Biochemist: What is the target, and where does the binder sit?

Structural biologist: It is the protein component of ribonuclease P from an unclassified Elusimicrobiota bacterium. A 64-residue minibinder lays its first helix across a hydrophobic patch bordered by lysines and arginines. All structures and binding effects here are computed, not measured.

Biochemist: The target sequence is: MKKFAFSRTARLRLKKDFEAVFAEARKTITSDLVMWHSGGDAEKKIGLMVSKKTGGAVQRNRLKRLLREAFRLSKDELKGSARLIIYPKAGCAIKNLAQARTALDTIWHKARLKK

The binder starts as: NELEFIYLIGLNTGVDEDDSLSPENRRIAQEAIDIAPEYFEPDSTVTREEFEEAVDIIESILAQ

The predicted pose of the binder on its target:
């Protein structure tokens, strides 16, 4: 047998833990992105979702990859620990890695998350 | 509410990062991820029950 079967109780606990982290999250908005953030974890983490309104599946997957790579390259510029949720807006203009890094820098600066 | 939307983003991230999902389970989870965010749109035809079912599907797949 295995440890793959999660009980309903385990799923409810996971959801509860997530909600506890983000219940008081701060929200920041720029021209390209919406971000929620919460602190208190040693590891910097990013959650992403891209709306169907931004394009087809290939375009959405590319945007997710660009933002993940931009995060990987830039996360050491963040103050301390942070858990980030990032949601590109429907009119998001990000087309390449340099633009993705600039968009992250802009929203992090606005949120006062950069050193 | 907004916390529910943020949680949905977390679930989507979990699906994206889980390399152990079968192709069929990834397809099913992705279909649910395509439906659930529409609940939050002003002109949505997605019901609360459909949203909750979509979330339950994603949670079940990640729990496997």
């Amino acid at each position: 047998m295995k440890k793959f079967a999660f009980s309903r109780t385990a799923r409810l606990r996971l959801k509860k833990d997530f909600e506890a982290v983000f219940a008081e999250a701060r929200k920041t908005i720029t021209s390209d992105l919406v971000m929620w953030h919460s602190g208190g974890d040693a590891e910097k983490k990013i959650g992403l979702m891209v709306s169907k309104k931004t394009g087809g599946a290939v375009q959405r997957n590319r945007l997710k990859r660009l933002l993940r790579e931009a995060f990987r390259l830039s996360k050491d510029e963040l103050k301390g620990s942070a858990r980030l949720i990032i949601y590109p807006k429907a009119g998001c203009a990000i087309k390449n890695l340099a633009q993705a890094r600039t968009a992250l820098d802009t929203i992090w600066h606005k949120a006062r998350l950069k050193k | 509410n907004e916390l529910e939307f943020i949680y949905l983003i977390g679930l989507n991230t979990g699906v994206d990062e889980d390399d152990s999902l079968s192709p069929e389970n990834r397809r099913i989870a992705q279909e649910a991820i395509d439906i659930a965010p529409e609940y939050f749109e002003p002109d949505s035809t997605v019901t609360r029950e459909e949203f909750e079912e979509a979330v339950d599907i994603i949670e079940s797949i990640l729990a496997q």

What does Tyr7→Trp + Pro37→His do?

Structural biologist: It scores above the start and becomes the parent sequence. Trp7, in helix 1, lies against target Lys15 and Phe18, as tyrosine does. In helix 2, His37 keeps proline's contact with target Met49, reaches target Ser51 and hydrogen-bonds to target Tyr87. That bond may help, though neither mutation is isolated.

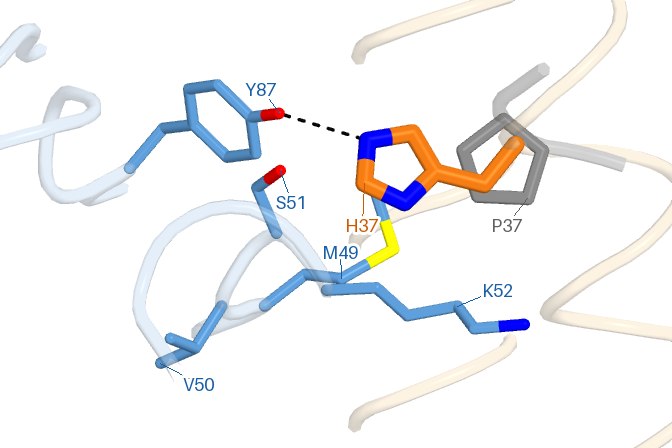
Pro37→His, with the old side chain gray, the new one orange, and target residues including Met49, Ser51 and Tyr87 blue. These views use one predicted model apiece and draw its polar contacts as dashes; the description keeps to bonds found in a majority of the models.

Biochemist: And His37→Lys + Leu62→Tyr?

Structural biologist: This variant scores far below the parent sequence, with no reliable placement on the target. Leu62 in helix 3 has no lasting contact to lose, so I suspect the removal of histidine from beside target Tyr87.

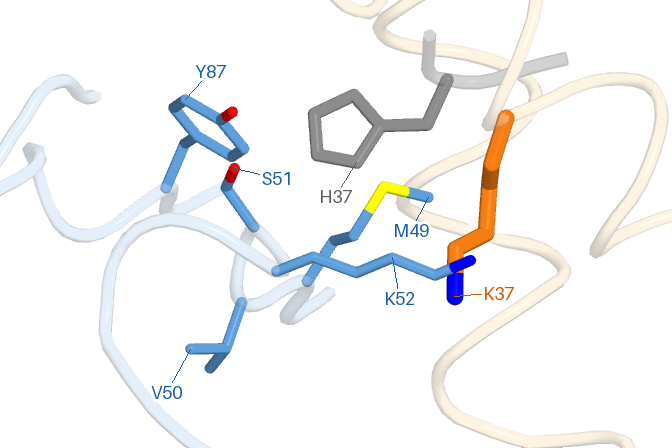
His37→Lys near target Met49, Ser51 and Tyr87.

Biochemist: What about Gly10→Ala + Gly14→Ala + Glu17→Tyr + Ser20→Glu?

Structural biologist: The set is computed to be favorable and is carried forward. Ala10 rests on target Phe18, which glycine only grazes. Tyr17 replaces glutamate's fleeting contacts with packing against target Lys45 and Arg68, hydrogen-bonding to the latter. Positions 14 and 20 stay off the interface. Both alanines may also stabilize helix 1, but the contributions cannot be separated.

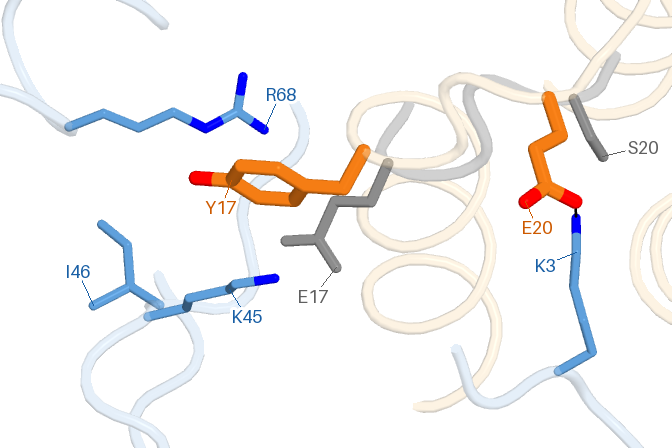
Glu17→Tyr + Ser20→Glu with target Lys3, Lys45, Ile46 and Arg68.

Biochemist: How does Phe5→Asp + His37→Trp fare?

Structural biologist: It is computed to be strongly unfavorable, and no dependable pose emerges. Phe5 nestles among target Trp36, Met49 and Tyr87, where burying a carboxylate is probably costly. The His37 hydrogen bond is given up too.

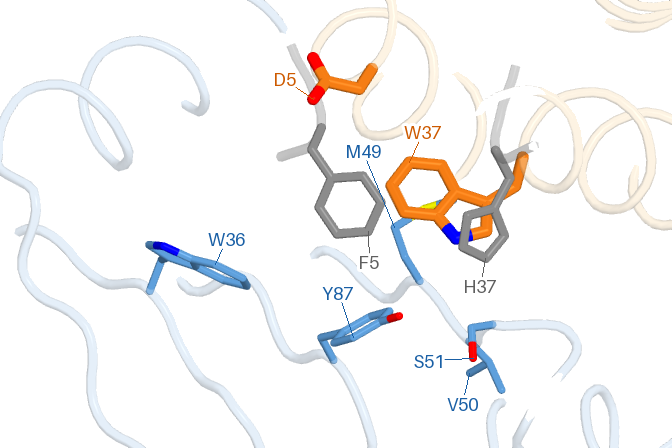
Phe5→Asp + His37→Trp beside target Trp36, Met49 and Tyr87.

Biochemist: And Glu2→Gln + Leu3→Phe + Ile9→Val + Glu20→Asn?

Structural biologist: That scores well below the parent sequence. Gln2 retains the hydrogen bond to target Trp36 but loses the salt bridge to target Lys27. The shorter Val9 no longer reaches target Trp36 or Tyr87, and Phe3 trades target Phe22 for Lys15 and Phe18. Any of these could contribute.

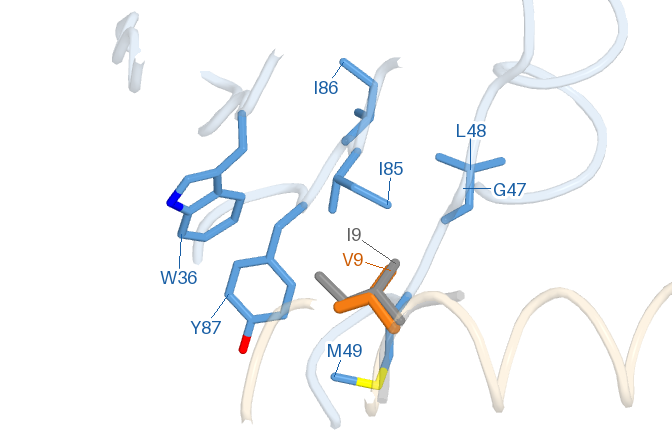
Ile9→Val among target Trp36, Met49, Ile85 and Tyr87.

Biochemist: What happens with Ile9→Leu + Asp34→Trp?

Structural biologist: The pair is computed to be very unfavorable, and the binder shifts. Leu9 loses isoleucine's contacts with target Gly47, Leu48 and Tyr87. In helix 2, Trp34 adds packing against target Met49 and Arg60 but forfeits the salt bridge to target Lys52. Hydrophobicity alone seems insufficient.

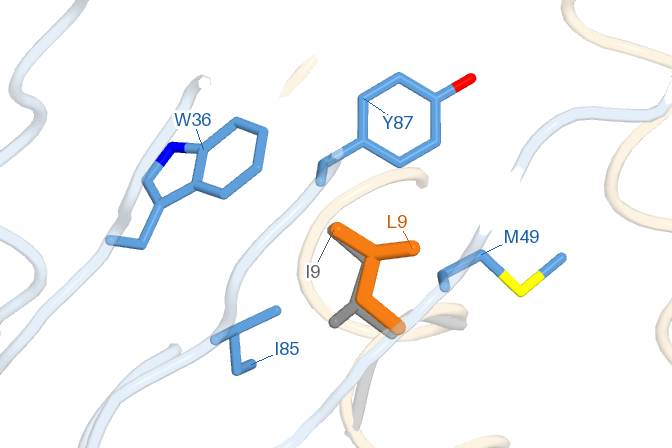
Ile9→Leu, with the old binder overlaid on the new pose, near target Trp36, Met49, Ile85 and Tyr87.

Biochemist: And Ile9→Glu + Ala14→Phe?

Structural biologist: It scores far below the parent sequence and has no convincing pose. Ala14 makes no steady contact, whereas Ile9 sits among target Leu48, Met49 and Ile85, probably a poor environment for a charge.

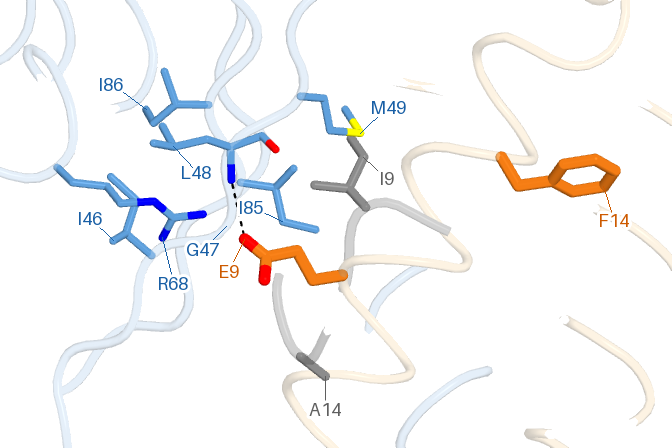
Ile9→Glu + Ala14→Phe with target Leu48, Met49, Arg68 and Ile85.

Biochemist: How about Asn12→Arg + Asp16→Asn + Asp18→Glu + Ala63→Asn?

Structural biologist: These are computed to be highly unfavorable together, leaving the placement uncertain. In the parent sequence, Asn12 hydrogen-bonds to the backbone of target Leu48, and Asp16 forms salt bridges with target Lys64 and Arg68. Removing an acid and adding arginine plausibly suits this basic edge poorly.

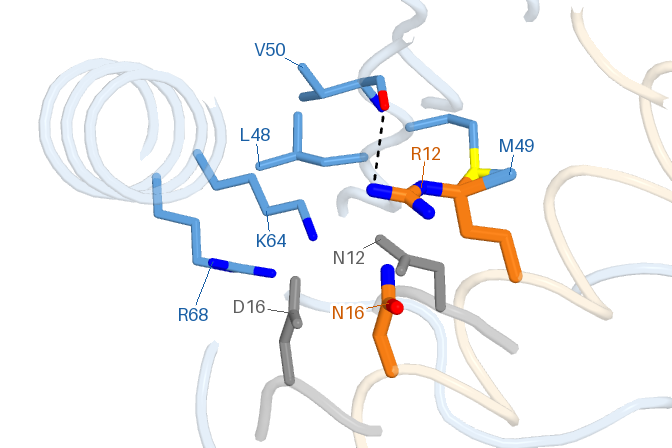
Asn12→Arg + Asp16→Asn near target Leu48, Lys64 and Arg68.

Biochemist: What does Ile6→Leu + Glu41→Asp do?

Structural biologist: It scores above the parent sequence, and both mutations are kept. Leu6 meets the same target residues as isoleucine: Phe18, Phe22, Trp36 and Ile85. Asp41, in a loop, preserves the salt bridge to target Lys53. Glu2 and Ile9 even lose some packing, so the contacts do not explain the gain.

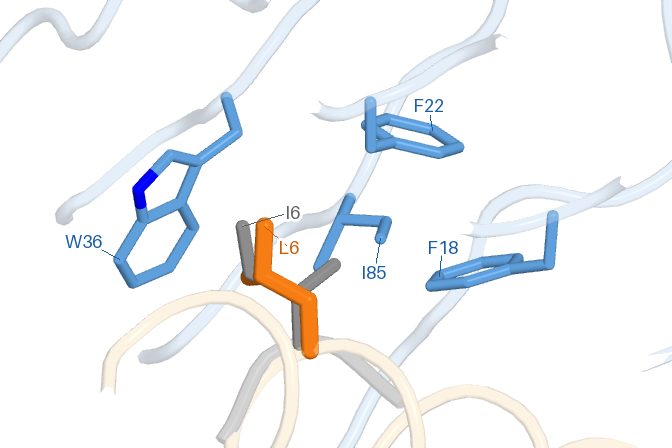
Ile6→Leu among target Phe18, Phe22, Trp36 and Ile85.

Biochemist: And Tyr17→Lys + Gln64→Phe?

Structural biologist: This is computed to be strongly unfavorable. Tyrosine's contacts with target Lys45 and Arg68 vanish, and Lys17 merely brushes target Ile46, perhaps repelled by those positive charges. The terminal Phe64 adds only glancing contacts.

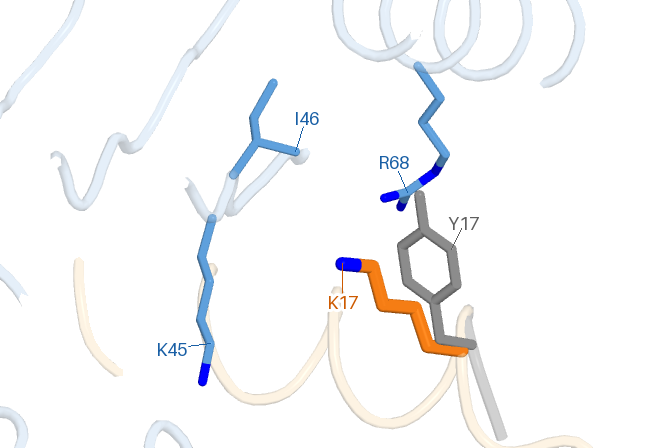
Tyr17→Lys beside target Lys45, Ile46 and Arg68.

Biochemist: What about Phe5→Glu + Ile9→Lys + Asp16→Lys + His37→Tyr?

Structural biologist: The variant scores far below the parent sequence, without a trustworthy pose. Charges replace hydrophobic side chains that meet target Met49 and Tyr87, and position 16 turns positive beside target Lys64 and Arg68. Both effects are likely harmful.

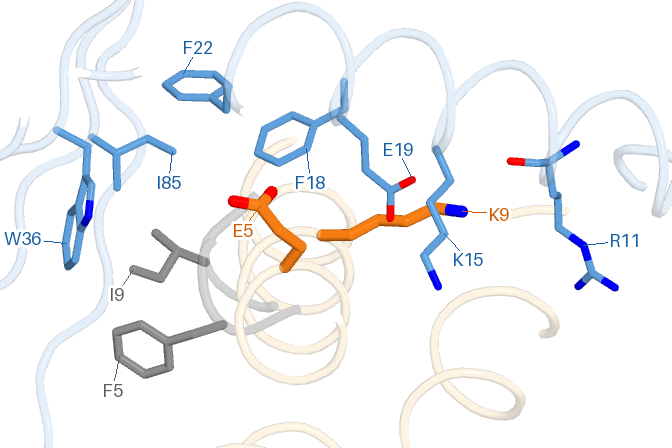
Phe5→Glu + Ile9→Lys, with the variant overlaid on the earlier pose, alongside target Phe18, Phe22, Trp36 and Ile85.

Biochemist: And Leu3→Phe + Ile9→Glu?

Structural biologist: It is computed to be very unfavorable, with no settled pose. Leu3 normally lies along target Glu19, Phe22 and Ala23. The earlier Phe3 variant still docks, which points toward the charge at position 9.

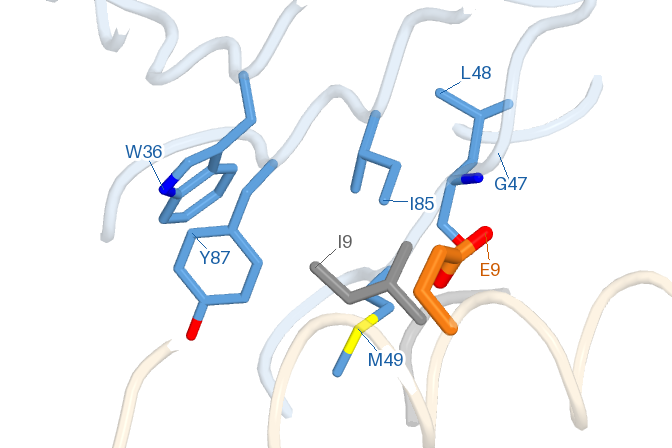
Ile9→Glu among target Leu48, Met49, Ile85 and Tyr87.

Biochemist: How does Ala10→Phe + Asp16→Pro come out?

Structural biologist: It scores well below the parent sequence. Phe10 extends beyond target Phe18 to target Phe4 and Leu14, but Pro16 abandons the salt bridges and may distort helix 1. Phe5, Ile9 and Tyr17 each lose some packing.

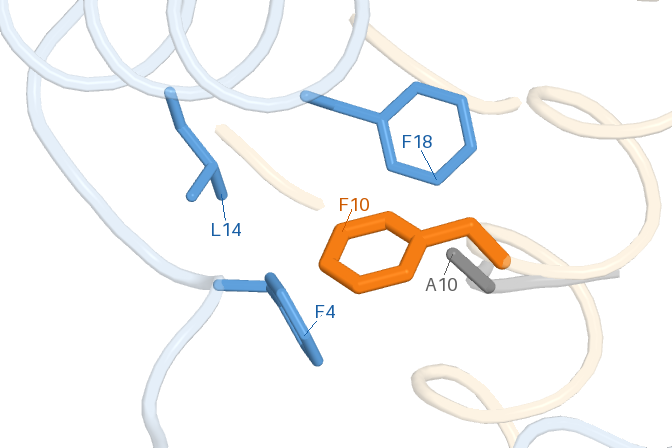
Ala10→Phe with target Phe4, Leu14 and Phe18.

Biochemist: And Tyr17→Asn + Glu59→Tyr?

Structural biologist: That scores below the parent sequence. In helix 3, Tyr59 leans on target Arg11, which glutamate hardly reaches, but Asn17 only skims target Arg68, and Asp34 loses its salt bridge. Together with the glutamate and lysine results, this suggests position 17 benefits from tyrosine's ring and hydrogen bond.

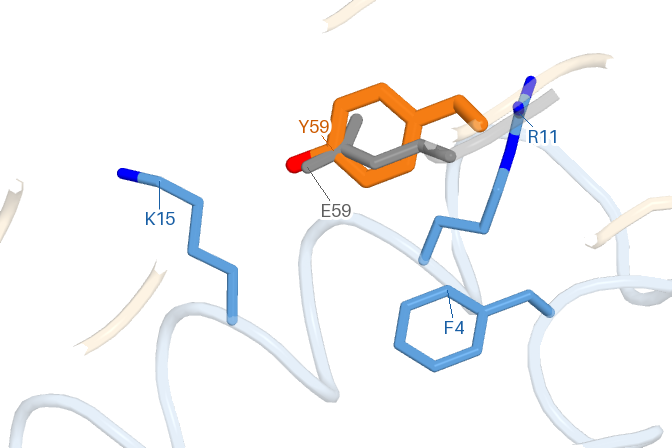
Glu59→Tyr near target Phe4, Arg11 and Lys15.

Biochemist: What of Leu6→Glu + Ile9→Glu + Ile33→Leu + Gln64→Glu?

Structural biologist: The combination is computed to be highly unfavorable, and its pose is unresolved. Although the target is basic, Leu6 and Ile9 face nonpolar surface around target Ile85, where glutamates would presumably shed water without finding partners.

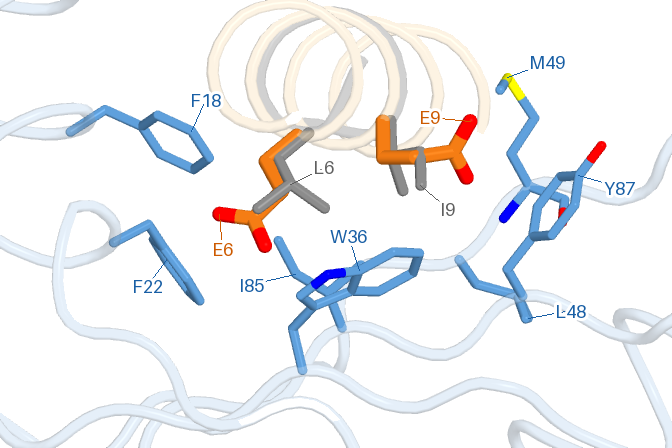
Leu6→Glu + Ile9→Glu, with the variant overlaid on the earlier pose, near target Phe18, Trp36, Met49 and Ile85.

Biochemist: And Asp56→Trp + Gln64→Arg?

Structural biologist: It scores about level with the parent sequence, which is retained. Either residue at position 56 only grazes target Arg11, and Arg64 gains just a faint contact with target Phe6. Both positions appear peripheral.

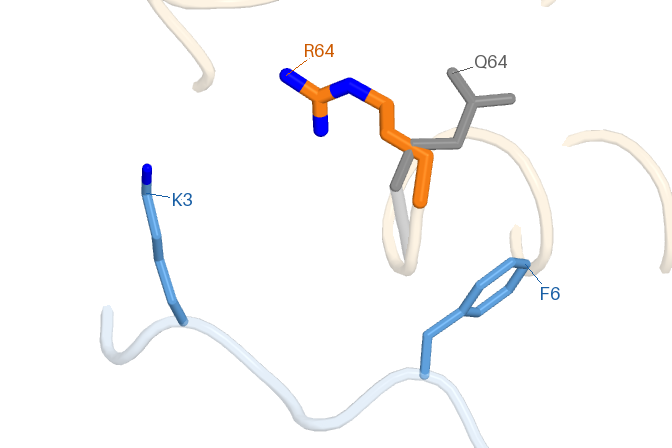
Gln64→Arg near target Lys3 and Phe6.

Biochemist: What about Glu2→Thr + Leu6→Lys + Leu8→Ser + Gln64→Leu?

Structural biologist: This scores far below the parent sequence and cannot be placed reliably. It removes the acid paired with target Lys27 and the leucine against target Met49. Lys6 is also probably a poor match for the target's aromatic cluster.

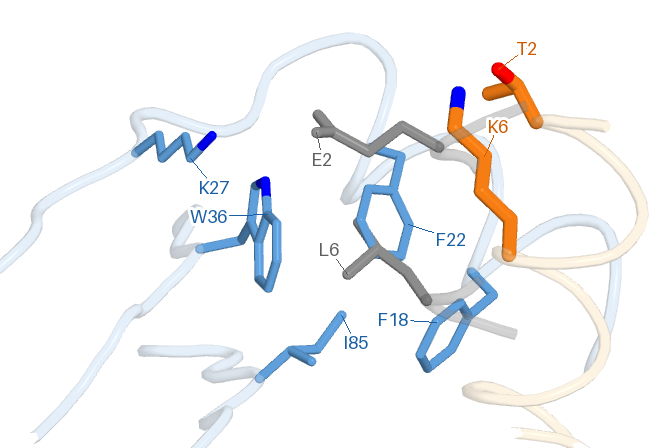
Glu2→Thr + Leu6→Lys with target Phe18, Phe22, Lys27 and Trp36.

Biochemist: Which design is best overall?

Structural biologist: The one carrying Ile6→Leu + Tyr7→Trp + Gly10→Ala + Gly14→Ala + Glu17→Tyr + Ser20→Glu + Pro37→His + Glu41→Asp. It scores far above the start, with a confidently predicted interface.

Its sequence is: NELEFLWLIALNTAVDYDDELSPENRRIAQEAIDIAHEYFDPDSTVTREEFEEAVDIIESILAQ

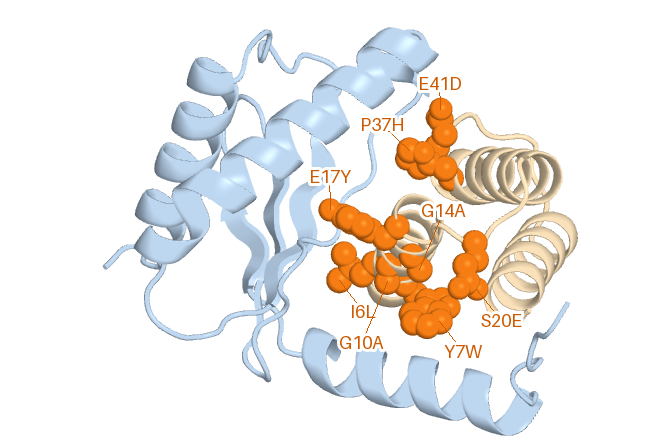
The final complex, with the target pale blue, the binder pale orange and side chains differing from the start as orange spheres.

Biochemist: So what does this target want from a binder?

Structural biologist: The predictions favor a hydrophobic face on helix 1. Leu3, Leu6, Trp7 and Ala10 cover the region around target Phe18 and Phe22, while Phe5, Leu8 and Ile9 gather around target Met49. Asn12 and Thr13 hydrogen-bond to the backbone of target Leu48.

Around that core, they favor acids facing bases: Glu2 with target Lys27, Asp16 with target Lys64 and Arg68, Asp34 with target Lys52, and Asp41 with target Lys53. Rings that also hydrogen-bond suit the margins, with Tyr17 against target Arg68 and His37 against target Tyr87.

Because the mutations come in groups, individual preferences remain inferences. Still, the predictions argue against charge at positions 5, 6 and 9, against losing Asp16, Tyr17 or His37, and against assuming that valine or leucine can stand in for Ile9.